# Fitting a minibinder to the antirestriction protein ArdA

The helical face of the antirestriction protein ArdA poses a problem of mixed chemistry. Leucine, isoleucine and methionine side chains lie among hydroxyl groups and charges, many of them acidic. A binder has to cover the nonpolar surface while finding partners for any polar groups it shields from water.

Target sequence: MIDMSELTESVKGYIEGLQDVLQRKYQISEDKALNMITSSYIMDSLIDYPEETLHDDIEAHADNIYEDQVSKTERLLLEAGYEGTIFFTNPSYEDAFLGISSDDRAIYDYEKMVESLVNHEDMTEDEAREFIDYNATFYIEGGPIILYRLEE

Starting binder, 71 residues: MSEFLEVLIEFVLESLISAAKDSHEEDKEIIEKFMEKFKEVKTEEEFKEVLEEYNAFMNKGLKRVTKDADQ

The two are predicted to dock like this:
């Protein structure tokens, strides 16, 4: 039977280890690293399988946490040096992301957004269009631009 | 038992404090209500339920690119 004090201290050390890897390897702040950890699958894993999780490689879980929470779109924006750009997450519309505008706003192709929902969210085309029109067009300053192509 | 859960709750509360500082006024009040909910959690099942509710609230379908560390 594991001493509860030892388990508690081990979990504390494990979470702090995840923070450290995320900060050093991916150059994110302590606060953002913690937000990623507490929003990830690792919290359920620590509750449901504490002993197994605590013996897993810390760097492997940190990598998975980062990959689950930092999409391809975000990685492209970070690598290109675009700080502050607002992008879609849930649905992510990653295949519809085209680039950025001259004032650093993310640009998405409307028809590719439709295709994304049809292919990944099990919607009909009509359902996808209605979803985007209702959920993706709300105003936010600096938010994504939806591009409606005028050509075939 | 409860000590283990208390550590997880402490990390979550620290995360919420940080999120509230970065949030607009209307969201700050809601985040603070979640902090009180986490303080009332007594079981692992309650923790998972409140955490799921909080994560759903925070998932607005938009995110801002941030460079969190200076070079």
């Amino acid at each position: 039977m594991i001493d509860m004090s030892e388990l508690t201290e081990s979990v504390k050390g494990y979470i702090e280890g995840l923070q450290d890897v995320l900060q050093r390897k991916y150059q994110i702040s302590e606060d953002k690293a913690l937000n990623m950890i507490t929003s990830s699958y690792i919290m359920d894993s620590l509750i449901d399988y504490p002993e197994e999780t605590l013996h897993d490689d810390i760097e492997a879980h940190a990598d998975n946490i980062y990959e689950d929470q930092v999409s391809k779109t975000e990685r492209l924006l970070l690598e290109a040096g675009y700080e502050g750009t607002i992008f879609f997450t849930n649905p992510s519309y990653e295949d519809a992301f085209l680039g950025i505008s001259s004032d650093d706003r993310a640009i998405y192709d409307y028809e590719k957004m439709v295709e994304s929902l049809v292919n990944h969210e099990d919607m009909t085309e009509d359902e996808a269009r209605e979803f985007i029109d209702y959920n993706a067009t709300f105003y936010i300053e600096g938010g994504p631009i939806i591009l409606y192509r005028l050509e075939e | 038992m409860s000590e283990f859960l208390e550590v997880l709750i402490e990390f979550v509360l620290e995360s919420l404090i940080s999120a509230a500082k970065d949030s607009h006024e209307e969201d700050k009040e809601i985040i603070e209500k979640f902090m009180e909910k986490f303080k009332e959690v007594k079981t692992e099942e309650e923790f998972k339920e409140v955490l799921e509710e909080y994560n759903a609230f925070m998932n607005k379908g938009l995110k801002r690119v941030t460079k969190d560390a200076d070079q």

The starting minibinder laid helices 1 and 3 against this face and ran its C-terminal tail along a neighboring target loop. Each trial applied swaps chosen by a script to the current lead, the best design up to that point. However reasonable they seem, all the structures and binding effects were computed, and none was measured.

## Trial 1: Ala69→Glu + Asp70→Asn

In the binder's tail, Ala69 grazed target Ser29, and Asp70 had no lasting partner. The pair of swaps was predicted to be neutral, and the starting design remained the current lead. Asn70 lay against target Gln27 and Ser29 while Glu69 made no stable contact, suggesting an exchange of minor interactions.

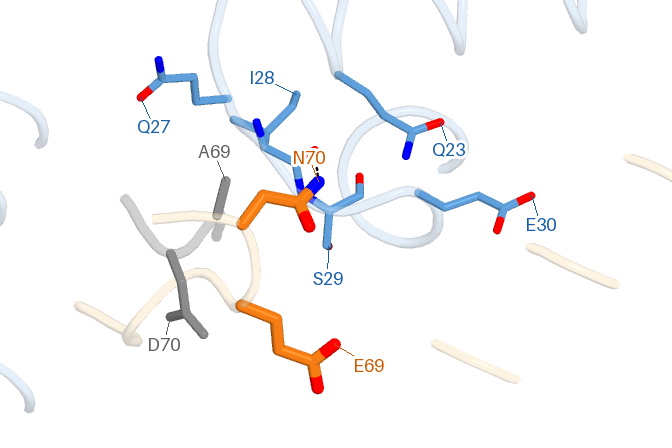
Ala69→Glu + Asp70→Asn near target Gln27 and Ser29, with the old binder overlaid on the new pose, old side chains in gray, new ones in orange and target residues in blue. Here and below, any dashes link polar atoms that lie close in one sampled model; some don't hold up in repeat predictions, and the text doesn't count them.

## Trial 2: Val7→Asp + Asp70→Asn

Val7, in binder helix 1, rested on target Thr8 and Lys12, whereas the tail's Asp70 was unengaged. The calculation disfavored the variant. Asp7 kept both neighbors, Asn70 found none, and nearby helix 1 contacts rearranged. Since Asn70 had been tolerated before, the likelier cost was partly burying a carboxylate at position 7.

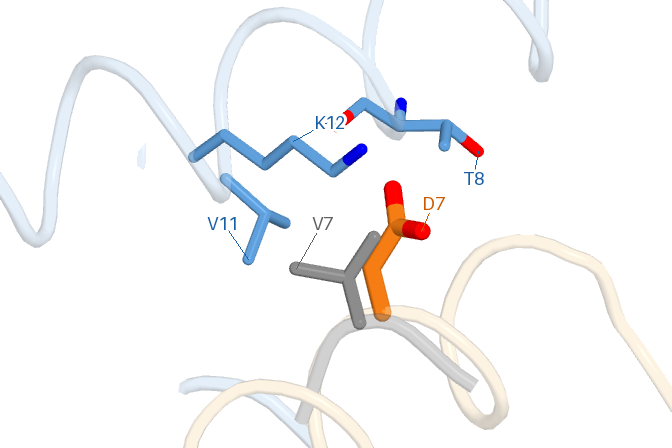
Val7→Asp beside target Thr8, Val11 and Lys12.

## Trial 3: Glu3→Gln + Arg64→Glu

Glu3 of helix 1 touched target Thr8. The tail's Arg64 lay on target Gly84 and Ile86, hydrogen-bonding to the Gly84 backbone. Replacing both was predicted to be deleterious, and the binder could not be placed reliably. A charge reversal beside an acidic target may have contributed, but the swaps were not tested separately.

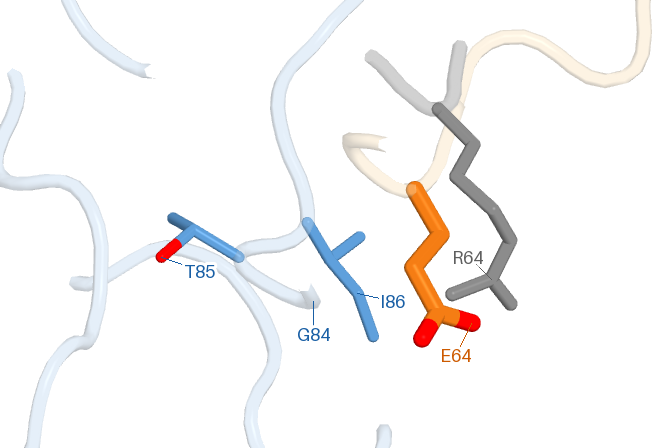
Arg64→Glu with target Gly84, Thr85 and Ile86.

## Trial 4: Glu3→Lys + Phe11→Ala

Along helix 1, Glu3 met target Thr8, and Phe11 spanned target Lys12, Ile15 and Leu34. The result was a poorer predicted binder with no well-defined pose. Alanine may have left the nonpolar patch uncovered, although the reversed charge at position 3 could also have mattered.

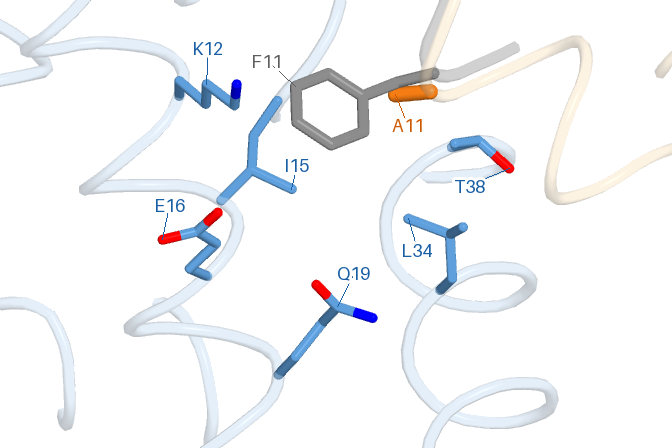
Phe11→Ala with target Lys12, Ile15 and Leu34.

## Trial 5: Leu8→Tyr + Lys48→Tyr

Leu8 of helix 1 sat against target Met43 and Ile47. Lys48 of helix 3 shared that isoleucine and formed a salt bridge with target Asp48. The two tyrosines were strongly disfavored by the calculation, and no dependable complex emerged. Crowding at position 8 and removal of the bridging charge were both plausible causes.

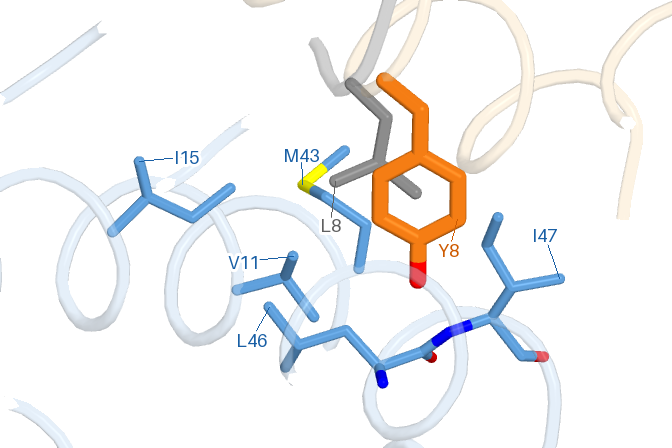
Leu8→Tyr with target Met43, Leu46 and Ile47.

## Trial 6: Asn59→Ala + Ala69→Gln

Asn59, late in helix 3, contacted target Asn90, and the tail's Ala69 brushed target Ser29. This combination was computed to be highly unfavorable. The binder's placement became uncertain, an effect that these modest contacts did not explain.

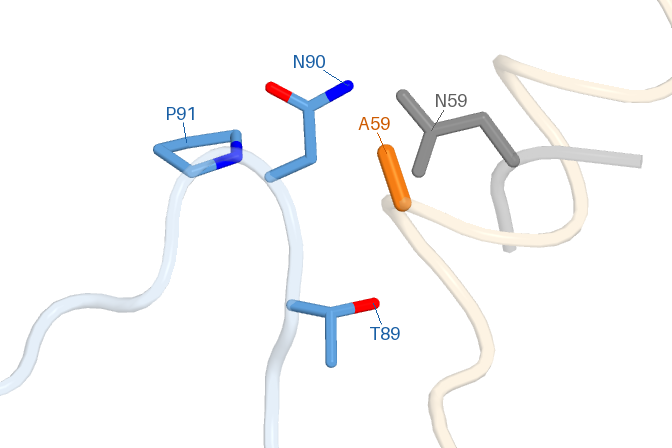
Asn59→Ala with target Thr89, Asn90 and Pro91.

## Trial 7: Phe11→Ile + Asp70→Asn

The ring of binder Phe11 covered target Lys12, Ile15 and Leu34, while binder Asp70 had no steady partner. The swaps were predicted to be beneficial, and both entered the current lead.

Ile11 touched only target Ile15, and Asn70 stayed free. However, binder Phe4, Val7 and Leu8 gained contacts with target Thr8, Val11 and Leu46, respectively, and binder Glu14 was no longer near the like charge of target Glu30. A smaller but still substantial hydrophobe may have let helix 1 settle better, though its effect was not isolated.

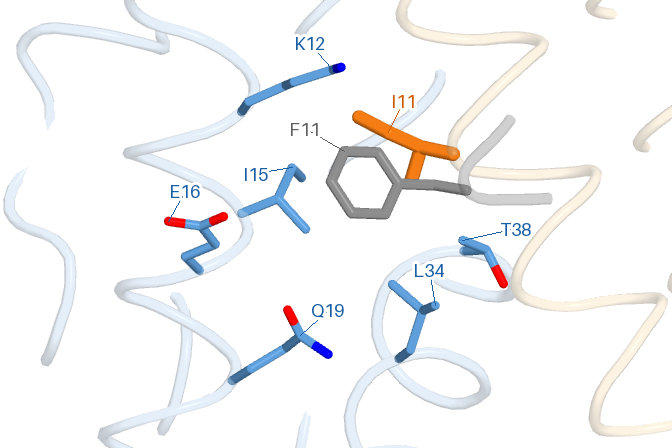
Phe11→Ile beside target Lys12, Ile15 and Leu34.

## Trial 8: Val7→Asp + Glu14→Met

In helix 1, Val7 now touched target Thr8, Val11 and Lys12, and Glu14 leaned on target Leu34. The calculation disfavored this pair. Met14 kept the leucine contact, but Asp7 retained only target Thr8, to which it hydrogen-bonded, and binder Phe4 lost target Met4 and Thr8. The new hydrogen bond apparently did not repay the lost packing.

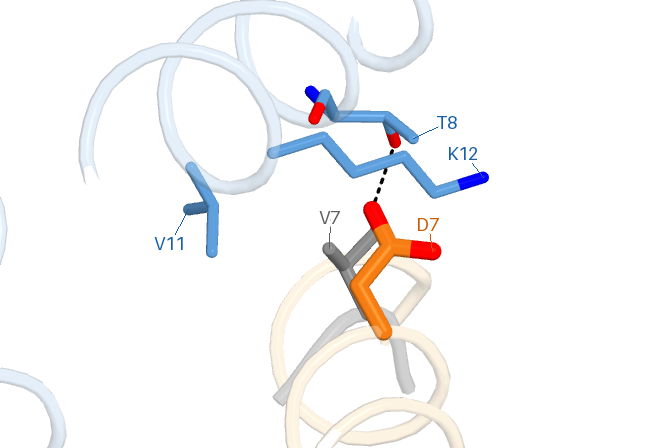
Val7→Asp with target Thr8, Val11 and Lys12.

## Trial 9: Ser18→Val + Asn55→Lys

Ser18 of helix 1 lay against target Asp31, and Asn55 of helix 3 against target Ser39. The variant was a poorer predicted binder. Both contacts survived, and Lys55 added a salt bridge to target Asp44. However, binder Glu52 also came near that aspartate, and binder Ser15 lost its hydrogen bond to target Asn35, costs that may have outweighed the gain.

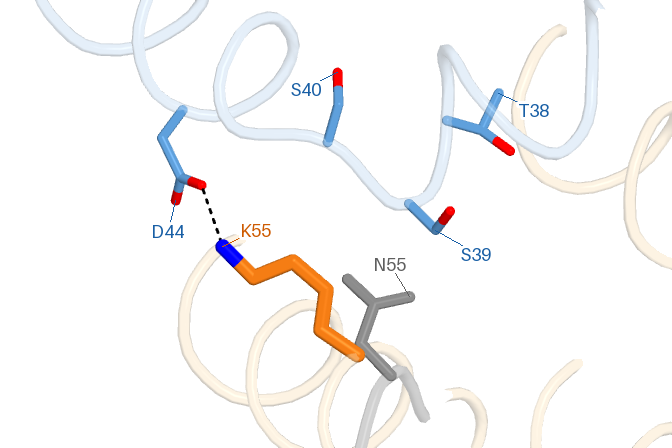
Asn55→Lys beside target Ser39 and Asp44.

## Trial 10: Ser18→Val + Asn59→Glu

Binder Ser18 and Asn59 adjoined target Asp31 and Asn90, respectively. Swapping them was computed to be unfavorable. Val18 stayed on the aspartate and Glu59 hydrogen-bonded to the asparagine, but the bond from binder Ser15 to target Asn35 vanished again. This recurrence suggested that branched, nonpolar valine disturbed the polar edge of the site.

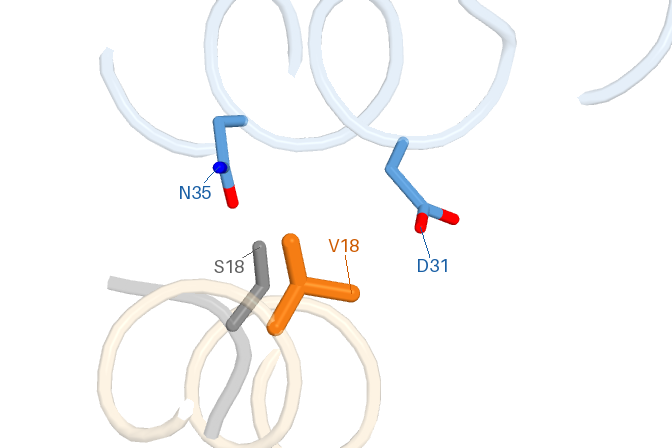
Ser18→Val beside target Asp31 and Asn35.

## Trial 11: Phe47→Tyr + Leu62→Met

Phe47 of helix 3 covered target Met43 and Ile47, and the tail's Leu62 nestled among target Ile86, Phe88, Ile140 and Pro144. The swaps were predicted to be severely deleterious. Met62 preserved those contacts and made a backbone hydrogen bond with target Thr89, whereas Tyr47 lost target Met43. This pointed tentatively to a hydroxyl poorly accommodated in nonpolar surroundings.

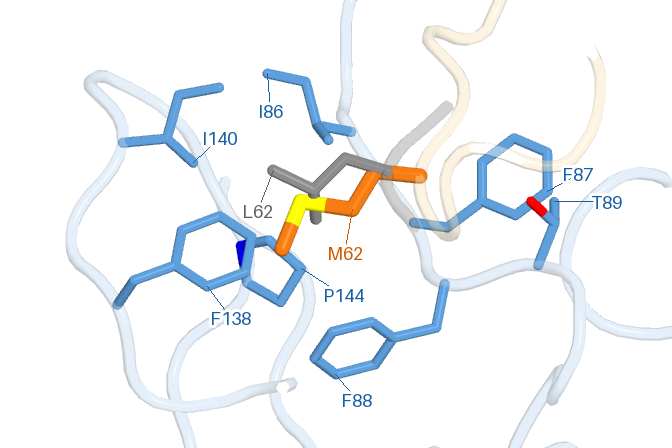
Leu62→Met among target Ile86, Phe88, Ile140 and Pro144.

## Trial 12: Ser18→Lys + Lys48→Arg

Binder Ser18 touched target Asp31, while binder Lys48 lay across target Ile47 and paired with target Asp48. The calculation disfavored the replacements. Lys18 formed a salt bridge with target Asp31 and reached target Leu34. Arg48 kept its bridge but left the isoleucine, so lost nonpolar contact may have counted for more than an added ion pair.

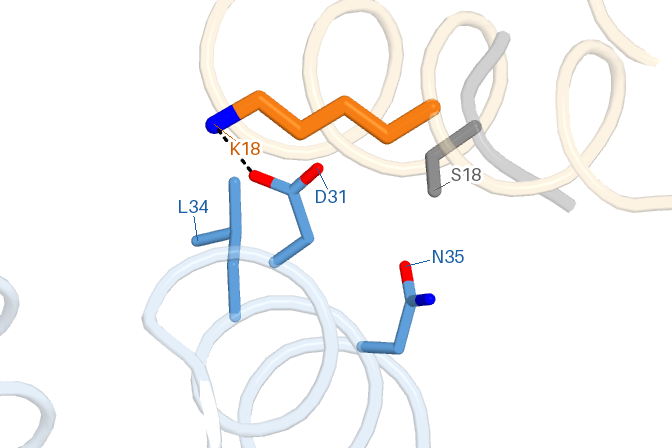
Ser18→Lys beside target Asp31, Leu34 and Asn35.

## Trial 13: Glu44→Asp + Lys63→Ile

Glu44 of helix 3 touched target Ile47. In the tail, Lys63 bridged to target Glu74, lay on target Phe87 and Thr89, and shared a backbone hydrogen bond with that phenylalanine. The variant was a better predicted binder and became the current lead.

Binder Asp44 maintained the isoleucine contact. Ile63 only skimmed target Ile86, Phe87 and Thr89, without the salt bridge or hydrogen bond, and other tail contacts were lost too. The contacts offered no explanation for the improvement.

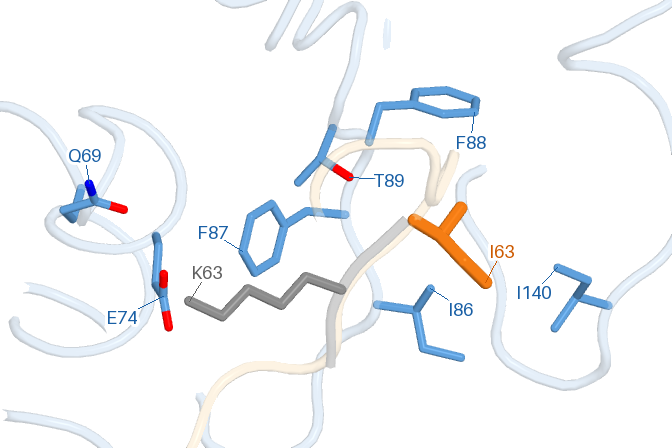
Lys63→Ile near target Glu74, Ile86, Phe87 and Thr89.

## Trial 14: Leu8→Tyr + Asn55→Asp

Binder Leu8 now fitted against target Leu46 and Ile47, and binder Asn55 against target Ser39. The outcome was computed to be highly unfavorable, with no trustworthy pose. A second large setback with Tyr8 suggested limited room there, though Asp55 might also have been repelled by target Asp44.

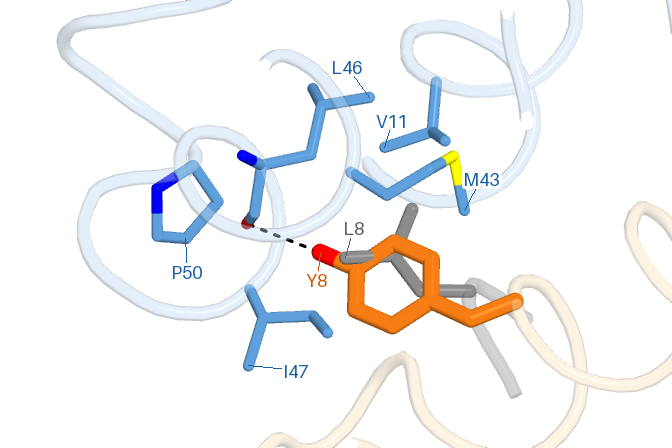
Leu8→Tyr with target Val11, Met43, Leu46 and Ile47.

## Trial 15: Glu3→Asp + Leu51→Arg

Glu3 of helix 1 contacted target Thr8, and Leu51 of helix 3 contacted target Met43. The swaps were predicted to be neutral and were not kept. Arg51 held on to the methionine, hydrogen-bonded to the backbone of target Thr38 and Ser40, and paired with target Asp44. Asp3 scarcely reached the threonine at target position 8, and binder Phe4 lost target Leu54, so gains and losses may have canceled.

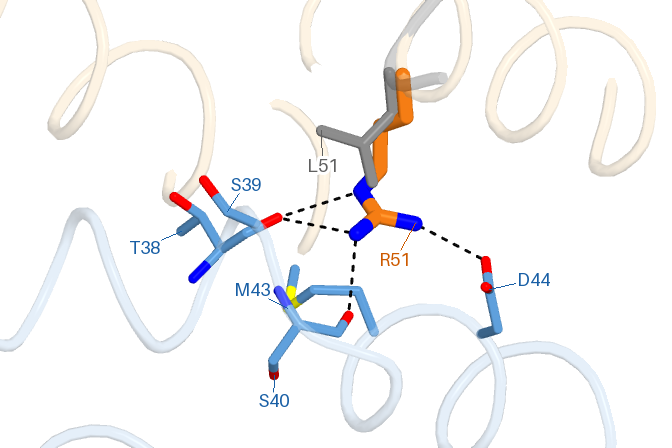
Leu51→Arg beside target Thr38, Ser40, Met43 and Asp44.

## Trial 16: Val12→Met + Asn55→Lys

Val12 of helix 1 rested on target Thr38, and Asn55 of helix 3 on target Ser39. The calculation favored this pair, and both swaps passed into the current lead.

In a shifted pose, Met12 spanned target Thr38 and Met43, while Lys55 kept the serine contact and bridged to target Asp44. Binder Leu51 and Tyr54 gained contacts with target Asp44 and Ser39, respectively, although binder Glu52 again neared that aspartate. The longer hydrophobe and the new charge plausibly worked together, since Lys55 had not sufficed alongside Val18.

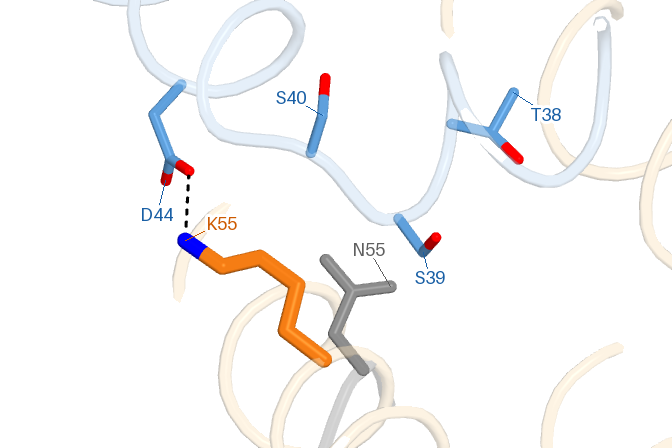
Asn55→Lys with target Thr38, Ser39, Ser40 and Asp44.

## Trial 17: Phe4→Leu + Val7→Asp

Phe4 of helix 1 was surrounded by target Met4, Leu7, Thr8, Val11, Leu46 and Pro50, and binder Val7 touched target Val11. The swaps were predicted to be deleterious. Leu4 reached only target Val11 and Pro50, and binder Leu8 lost target Leu46. Asp7 met target Thr8 and formed a salt bridge with target Lys12, which probably could not offset the thinner hydrophobic packing.

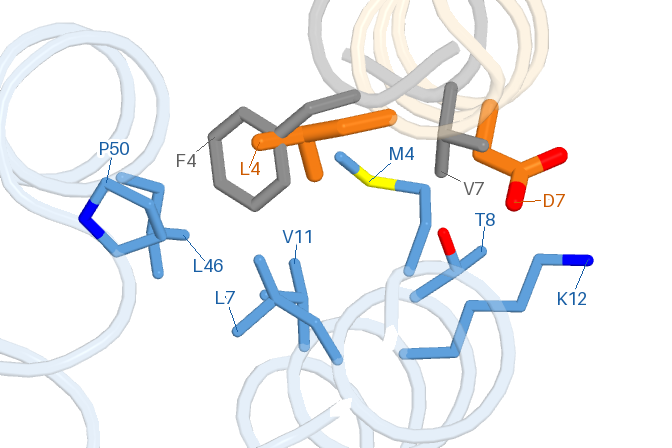
Phe4→Leu + Val7→Asp among target Thr8, Val11, Lys12, Leu46 and Pro50.

## The resulting design

The best design came from trial 16 and was a far better predicted binder than the start. It carried Phe11→Ile + Val12→Met + Glu44→Asp + Asn55→Lys + Lys63→Ile + Asp70→Asn.

Final sequence: MSEFLEVLIEIMLESLISAAKDSHEEDKEIIEKFMEKFKEVKTDEEFKEVLEEYKAFMNKGLIRVTKDANQ

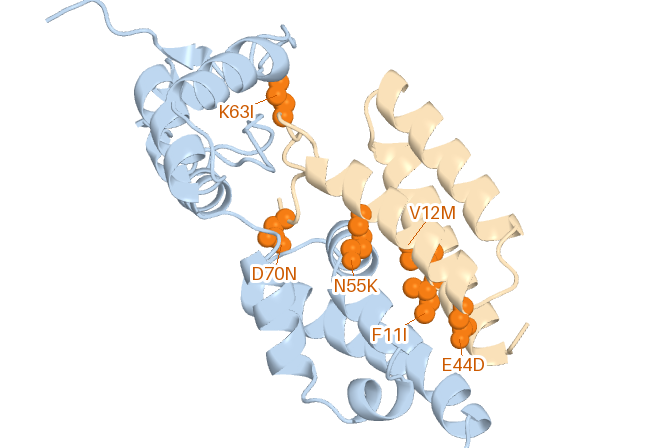
The final complex, with the target in pale blue, the binder in pale orange and side chains that differ from the start as orange spheres.

## What ArdA asks of a binder

Because swaps came in pairs, preferences at single positions remain inferences. The predictions favor a closely fitted nonpolar core on helices 1 and 3: phenylalanine at binder positions 4 and 47, valine at 7, leucine at 8, isoleucine at 11 and methionine at 12. Together these cover the target surface around Val11, Ile15, Met43, Leu46 and Ile47.

At the rim, the favored design pairs binder Lys48 and Lys55 with target Asp48 and Asp44. It keeps a small, polar serine at 18, with Ser15 hydrogen-bonded to target Asn35 and Thr38. The tail ends up making little contact, although several variants with swaps there fared poorly.

The calculations argue against aspartate at binder position 7, tyrosine at 8 and larger residues at 18. More tentatively, they discourage tyrosine at 47, leucine at 4, alanine at 11 and replacement of Asn59. They give little support to adding a salt bridge at the expense of core packing or an existing hydrogen bond.